# Side-chain swaps in a minibinder against carbon monoxide dehydrogenase

The binder covered a largely hydrophobic helix on its target, carbon monoxide dehydrogenase from Actinomycetes, along with a neighbouring patch of loops and strands bearing a phenylalanine, a lysine and an arginine.

Target sequence: MSASEIRVSRKIDAPASAVWNVLTDLDNAESVLSGVEKLERLDSTKYEVGTRWRETRVLFGKSSSEEMWVAEIDPEKRTVVKASSRGADYTTVFTLTPAGDGTTLTFHFSAEASGMGAISRVLMKVFGSFALKATTKMIRQDLDDIAAAAEKRTG

Starting minibinder, 91 residues: SERLEELLLDAIKVLSQVASRGLVAGFLFDWGDFVDENMSRSADDIADRFLEENEEYANKIFSRSPGPERLRDKVRDKLAEIAQVVQEEAQ

Predicted complex (target, then binder):
């Protein structure tokens, strides 16, 4: 299996502008996202193409840090965030779709492991479904946290 | 290879006696990356350096054993054996 994909959506009772503001507010992301241990900006405080940050999460009892960057922005509609680590390329697409008076936020995560070494290939045969389930749970938690923050800001 | 798969399954079995599936997975994926980054070193050096550089995480696993130093030595030897097979198969 050379690629993994996860797609999770959440209906949020807030307008797209409120969801977008939470989603792109890197200054408050650490307090909003319960799964983020630390977020360090690596450049300006703006959210624009090329903005970079380092995001630390505790996964399986270990702190892991990844550098992320903004690859695409369509304000209040879509943004693409990328990361690269250990021979794998990760892409996350956030899509905001109108849903009545609210917004559906879709998180589409994909990983392309074209540079995976021999050990990692064997480990994916054993742990791949476990790892996919854990990542999906983390993504759903992030969506719930974003929803709560966006709904609070509009209420 | 079948040999690499057998060694990794054995390492998983040993570690799973004292650690959760998540801790074992994280440990071994990090090991795999470390091997890939250090292929020019001897297998013994790679194993020793990995455990030294990842002491905090490794200790989360090993401290769960009644004999942490014995488990560490056993795991270290298995990691070295795995690295050696990767190096041999890359020739």

The target's helical face ran from Ala118 to Phe130, and the patch beside it comprised Leu59 to Lys62 and Arg86. All structures and binding changes were computed, and none was measured at the bench. Each mutant was compared with the reference, meaning the best design so far, initially the starting sequence.

## 1. Isoleucine 12 to histidine

Ile12, in the binder's first helix, rested against target Val126 and Phe127. As a result of the swap to histidine, predicted affinity was lost, and the reference stood.

His12 kept only Phe127, while binder Leu9 picked up Val126. Binder Arg21 and Ala25 both left Phe127, and Arg21 lost its hydrogen bond to the Val126 backbone. A polar ring probably fitted poorly in this hydrophobic cluster.

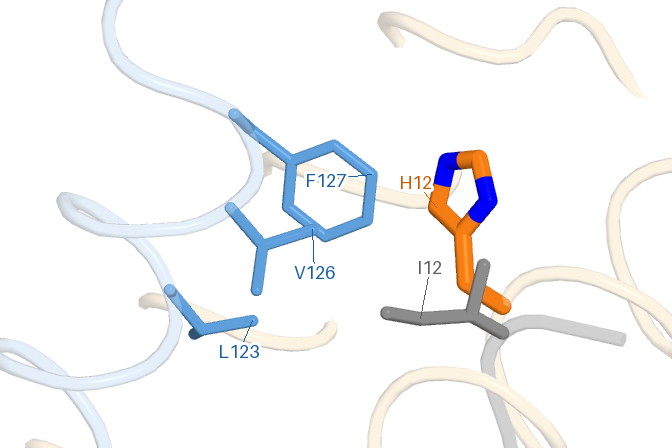
Isoleucine 12 to histidine, with the old side chain gray, the new one orange, and target Leu123, Val126 and Phe127 blue. In every panel, a dashed line is a polar contact in that particular model; the description keeps to bonds found in a majority of the models.

## 2. Tyrosine 57 to glutamate

Tyr57, in the binder's third helix, lay against target Lys62. The change was to glutamate, and the modelled hold was neither tighter nor looser, so it was not kept.

Glu57 still touched Lys62, but no salt bridge appeared despite their opposite charges.

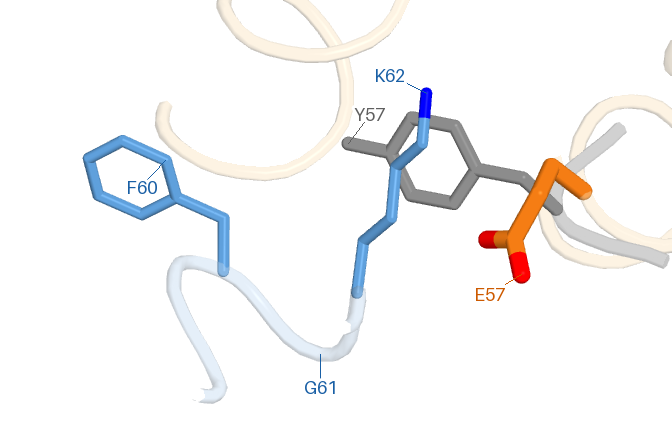
Tyrosine 57 to glutamate, beside target Phe60, Gly61 and Lys62.

## 3. Tyrosine 57 to phenylalanine

The same tyrosine, against target Lys62, next became phenylalanine. The computed call was no difference, and tyrosine stayed.

Phe57 preserved the lysine contact, suggesting that the hydroxyl added little in this reference.

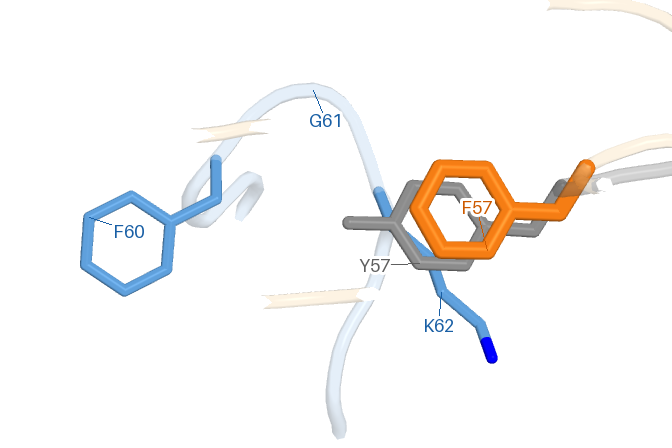
Tyrosine 57 to phenylalanine, beside target Phe60, Gly61 and Lys62.

## 4. Isoleucine 12 to valine

Binder Ile12, touching target Val126 and Phe127, was shortened to valine. According to the prediction, this made the binder no better or worse at holding the target, and the reference was unchanged.

Val12 retained Phe127, and binder Leu9 took over Val126. Unlike histidine, valine left the neighbouring contacts intact, probably because it was still nonpolar and similarly branched.

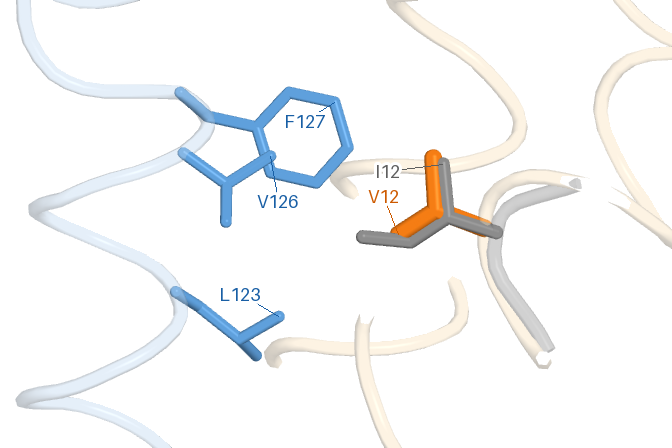
Isoleucine 12 to valine, with target Leu123, Val126 and Phe127.

## 5. Leucine 4 to methionine

Leu4, early in the binder's first helix, met target Ala118 and Val122. With methionine there, predicted affinity was neither gained nor lost, and leucine remained.

Met4 touched target Ala118 and Ile119, apparently an even trade of hydrophobic partners.

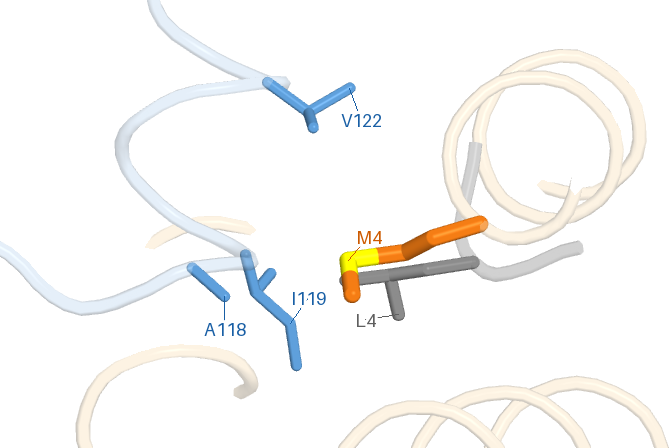
Leucine 4 to methionine, with target Ala118, Ile119 and Val122.

## 6. Aspartate 33 to tryptophan

Asp33, in the binder's second helix, leaned on target Arg86 and formed a salt bridge with it. The change was to tryptophan, and the modelled hold was tighter. This mutant became the reference.

Trp33 lay against Arg86 without the salt bridge, and binder Leu4 gained contact with target Ile119. A broad aromatic ring suits arginine's flat, charged end, which may have outweighed an ion pair, especially with binder Asp30 available to balance the charge.

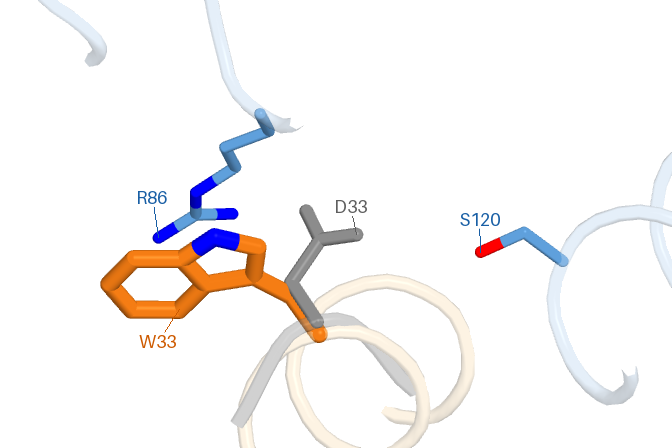
Aspartate 33 to tryptophan, with target Arg86 and Ser120.

## 7. Glycine 26 to isoleucine

Gly26, in the binder's second helix, only grazed target Phe60. For the swap to isoleucine, the computed call was better, and Ile26 joined Trp33 in the reference.

Ile26 reached target Leu59, Phe60 and Lys62. Hydrogen bonds from binder Tyr57 and Lys60 to the target backbone, at Phe60 and Gly61 respectively, disappeared. Filling the space with a nonpolar side chain probably more than repaid that loss, and replacing glycine may also have steadied the helix.

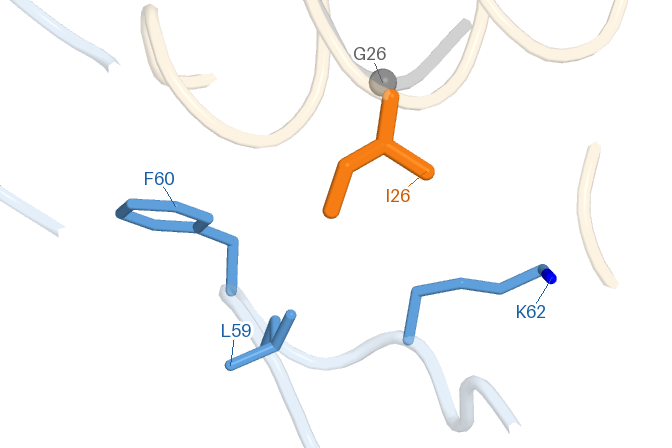
Glycine 26 to isoleucine, with target Leu59, Phe60 and Lys62.

## 8. Leucine 23 to methionine

Leu23, a turn earlier in that binder helix, made only marginal contact with target Phe60 and Lys62. According to the prediction, methionine made the binder better at holding the target. It was carried forward with Ile26 and Trp33.

Met23 settled against Phe60. Binder Tyr57 and Lys60 regained their hydrogen bonds to the target backbone, and Tyr57 also touched target Gly61. The longer, flexible side chain plausibly reached the ring while letting the loop seat well.

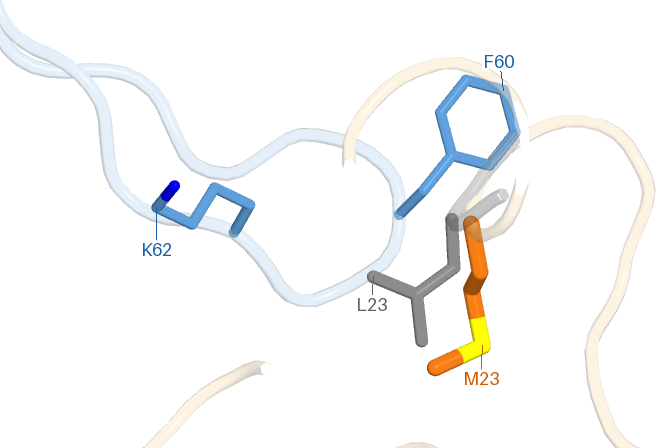
Leucine 23 to methionine, with target Phe60 and Lys62.

## 9. Tyrosine 57 to glutamate

Binder Tyr57 now touched target Gly61 and Lys62 and hydrogen-bonded to the Phe60 backbone. As a result of swapping it for glutamate, predicted affinity was lost, so tyrosine was retained.

Glu57 kept only Lys62. The same swap had been neutral in mutant 2, probably because tyrosine had fewer interactions to give up then. Tolerance in one design did not carry over to a later one.

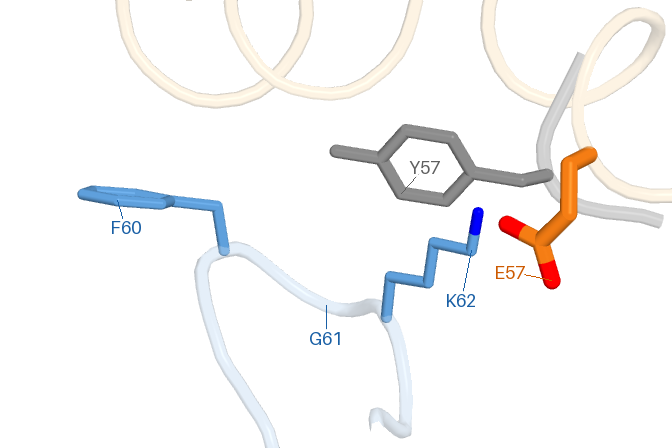
Tyrosine 57 to glutamate, with target Phe60, Gly61 and Lys62.

## 10. Methionine 23 to phenylalanine

Binder Met23 sat against target Phe60. The change was to phenylalanine, and the modelled hold was looser. Methionine stayed.

Phe23 scarcely reached Phe60, and a new hydrogen bond from binder Asn54 to target Lys62 did not make up the difference. Since leucine had also made poor contact, this position seemed to need methionine's flexible reach more than hydrophobic bulk.

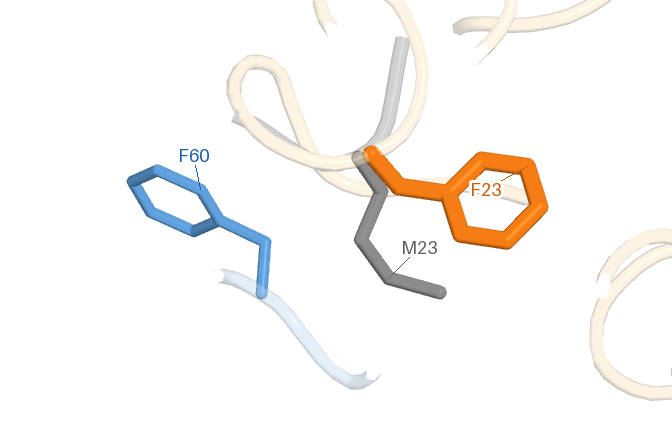
Methionine 23 to phenylalanine, beside target Phe60.

## 11. Glycine 32 to phenylalanine

Gly32, in the binder's second helix, just brushed target Ile119. For the swap to phenylalanine, the computed call was far worse, and the mutant was dropped.

Phe32 touched target Ile119 and Leu123, but binder Leu4, Phe29 and Val35 lost target Ala118, Ser120 and Ile119, respectively. The ring probably wedged apart surfaces that already fitted closely. Unlike Gly26, this glycine seemed to have little room beside it.

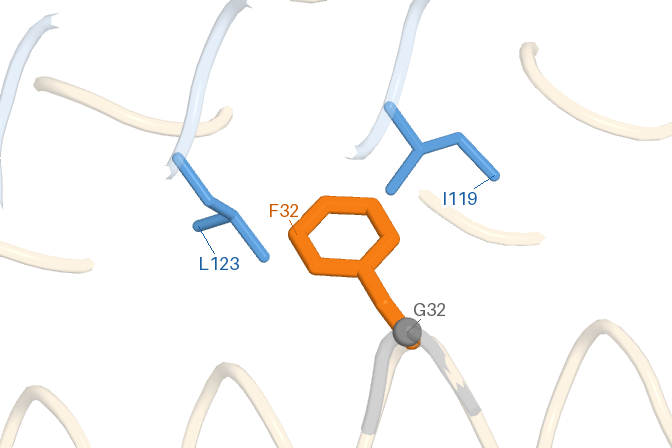
Glycine 32 to phenylalanine, with target Ile119 and Leu123.

## 12. Isoleucine 12 to valine

Binder Ile12 still met target Val126 and Phe127 when valine was tried again. The prediction left the binder no better or worse at holding the target, and isoleucine remained.

Val12 kept Phe127 and gave up Val126, this time without binder Leu9 stepping in. That contact with Val126 therefore appeared dispensable.

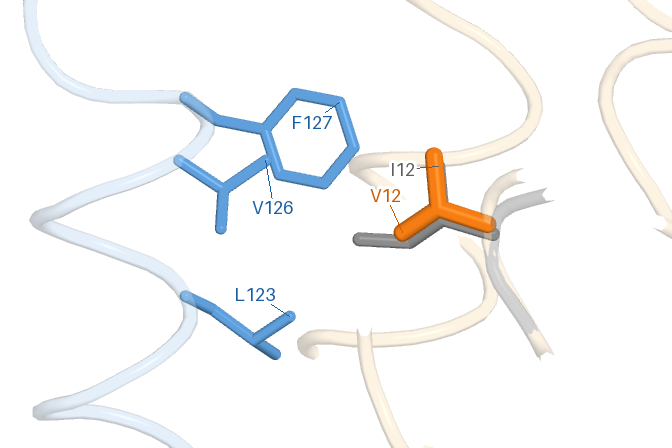
Isoleucine 12 to valine, beside target Leu123, Val126 and Phe127.

## 13. Leucine 4 to valine

In this reference, binder Leu4 touched target Ala118, Ile119 and Val122. On shortening it to valine, predicted affinity was neither gained nor lost, and the swap was set aside.

Val4 only skimmed Ile119 and Val122, and binder Phe29 lost target Ser120. The contacts did not explain why this cost nothing evident.

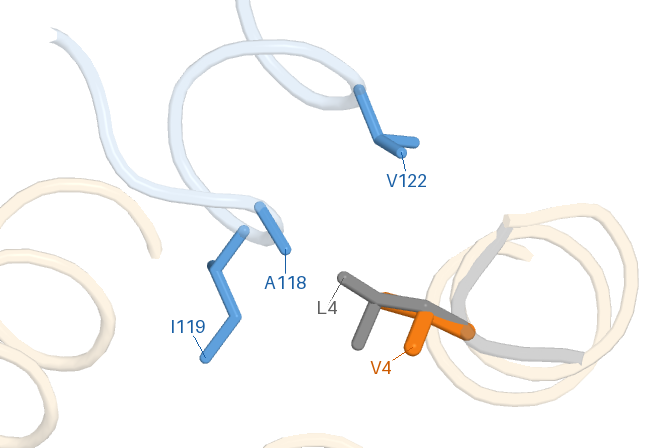
Leucine 4 to valine, with target Ala118, Ile119 and Val122.

## 14. Lysine 60 to arginine

Lys60, in the binder's third helix, donated a hydrogen bond to the backbone of target Gly61. The change was to arginine, and the modelled hold was neither tighter nor looser. Lysine was kept.

Arg60 made the same bond, consistent with one long, positive donor replacing another.

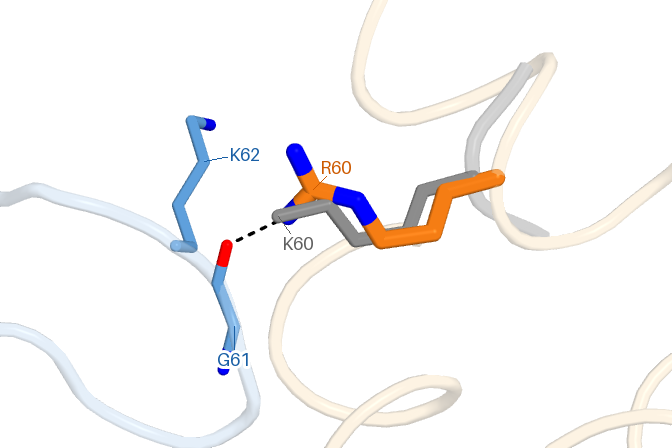
Lysine 60 to arginine, with target Gly61 and Lys62.

## 15. Arginine 21 to lysine

Arg21, in the binder's second helix, lay along target Phe127 and Phe130 and hydrogen-bonded to the Val126 backbone. For the swap to lysine, the computed call was no difference, leaving the reference as it was.

Lys21 lost the bond but stayed against both rings, suggesting that the bond contributed little.

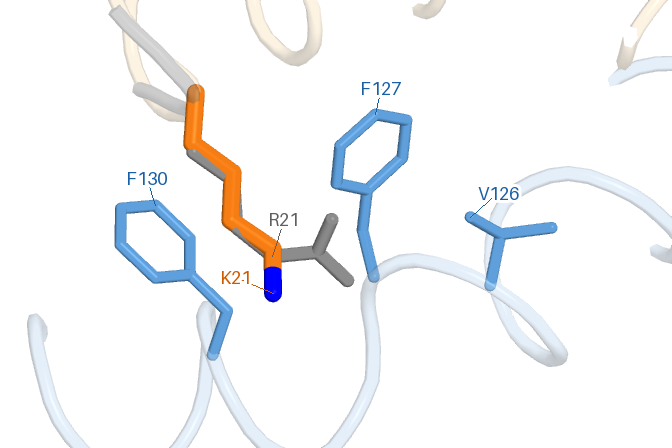
Arginine 21 to lysine, with target Val126, Phe127 and Phe130.

## 16. Lysine 60 to threonine

Binder Lys60, hydrogen-bonded to the backbone of target Gly61, became threonine. According to the prediction, the binder held the target no better or worse, and the swap was not adopted.

Thr60 had no consistent contact with the target. Together with the arginine mutant, this suggested that the bond was optional, perhaps because water could replace it.

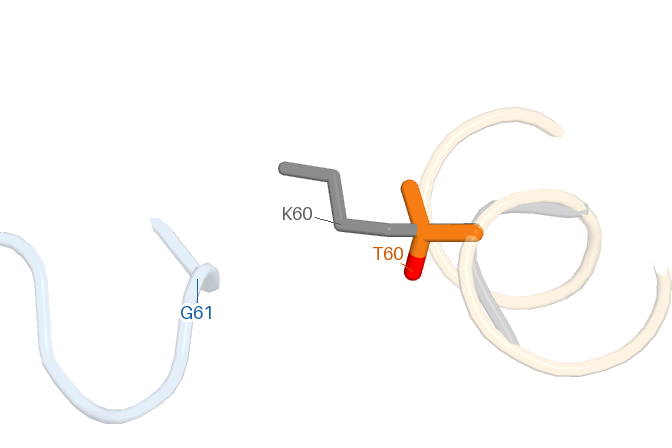
Lysine 60 to threonine, with target Gly61.

## The resulting design and what the predictions favored

Mutant 8 was the best overall, with predicted binding far better than that of the start. It combined aspartate 33 to tryptophan, glycine 26 to isoleucine and leucine 23 to methionine, all in the second helix.

Final sequence: SERLEELLLDAIKVLSQVASRGMVAIFLFDWGWFVDENMSRSADDIADRFLEENEEYANKIFSRSPGPERLRDKVRDKLAEIAQVVQEEAQ

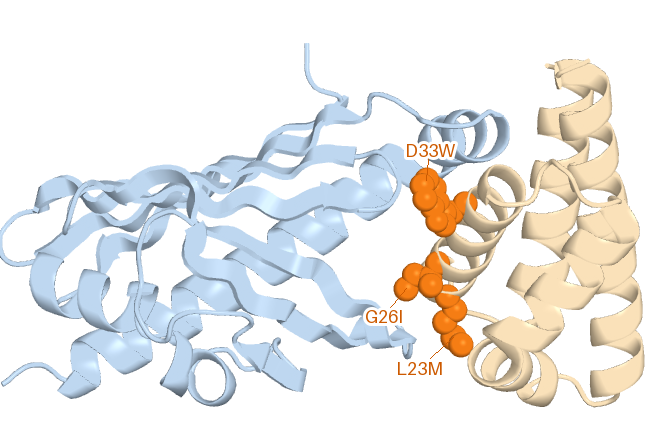
The whole final complex, with the target pale blue, the binder pale orange, and the changed side chains Met23, Ile26 and Trp33 as orange spheres.

The predicted gains came at the patch beside the target helix. There the predictions favored flexible methionine at binder position 23 against target Phe60, nonpolar isoleucine at 26 across Leu59, Phe60 and Lys62, and aromatic tryptophan at 33 against Arg86. With these in place, tyrosine was preferred to glutamate at binder position 57. Binder Asp30 formed salt bridges with target Lys62 and Arg86 but was never varied.

The target helix was covered mainly by nonpolar binder residues, including Leu8, Val24, Ala25, Leu28, Phe29, Val35, Ile82 and Val86, while binder Glu5 paired with target Lys125. These also went untested. The binder accepted isoleucine or valine at position 12, and tolerated the swaps tried at 4, 21 and 60.

Overall, the predictions favored filling the gaps around target Phe60 while preserving the close hydrophobic fit along the helix. They disfavored polar histidine at binder position 12, rigid phenylalanine at 23 and, most strongly, a bulky ring in place of the binder's Gly32.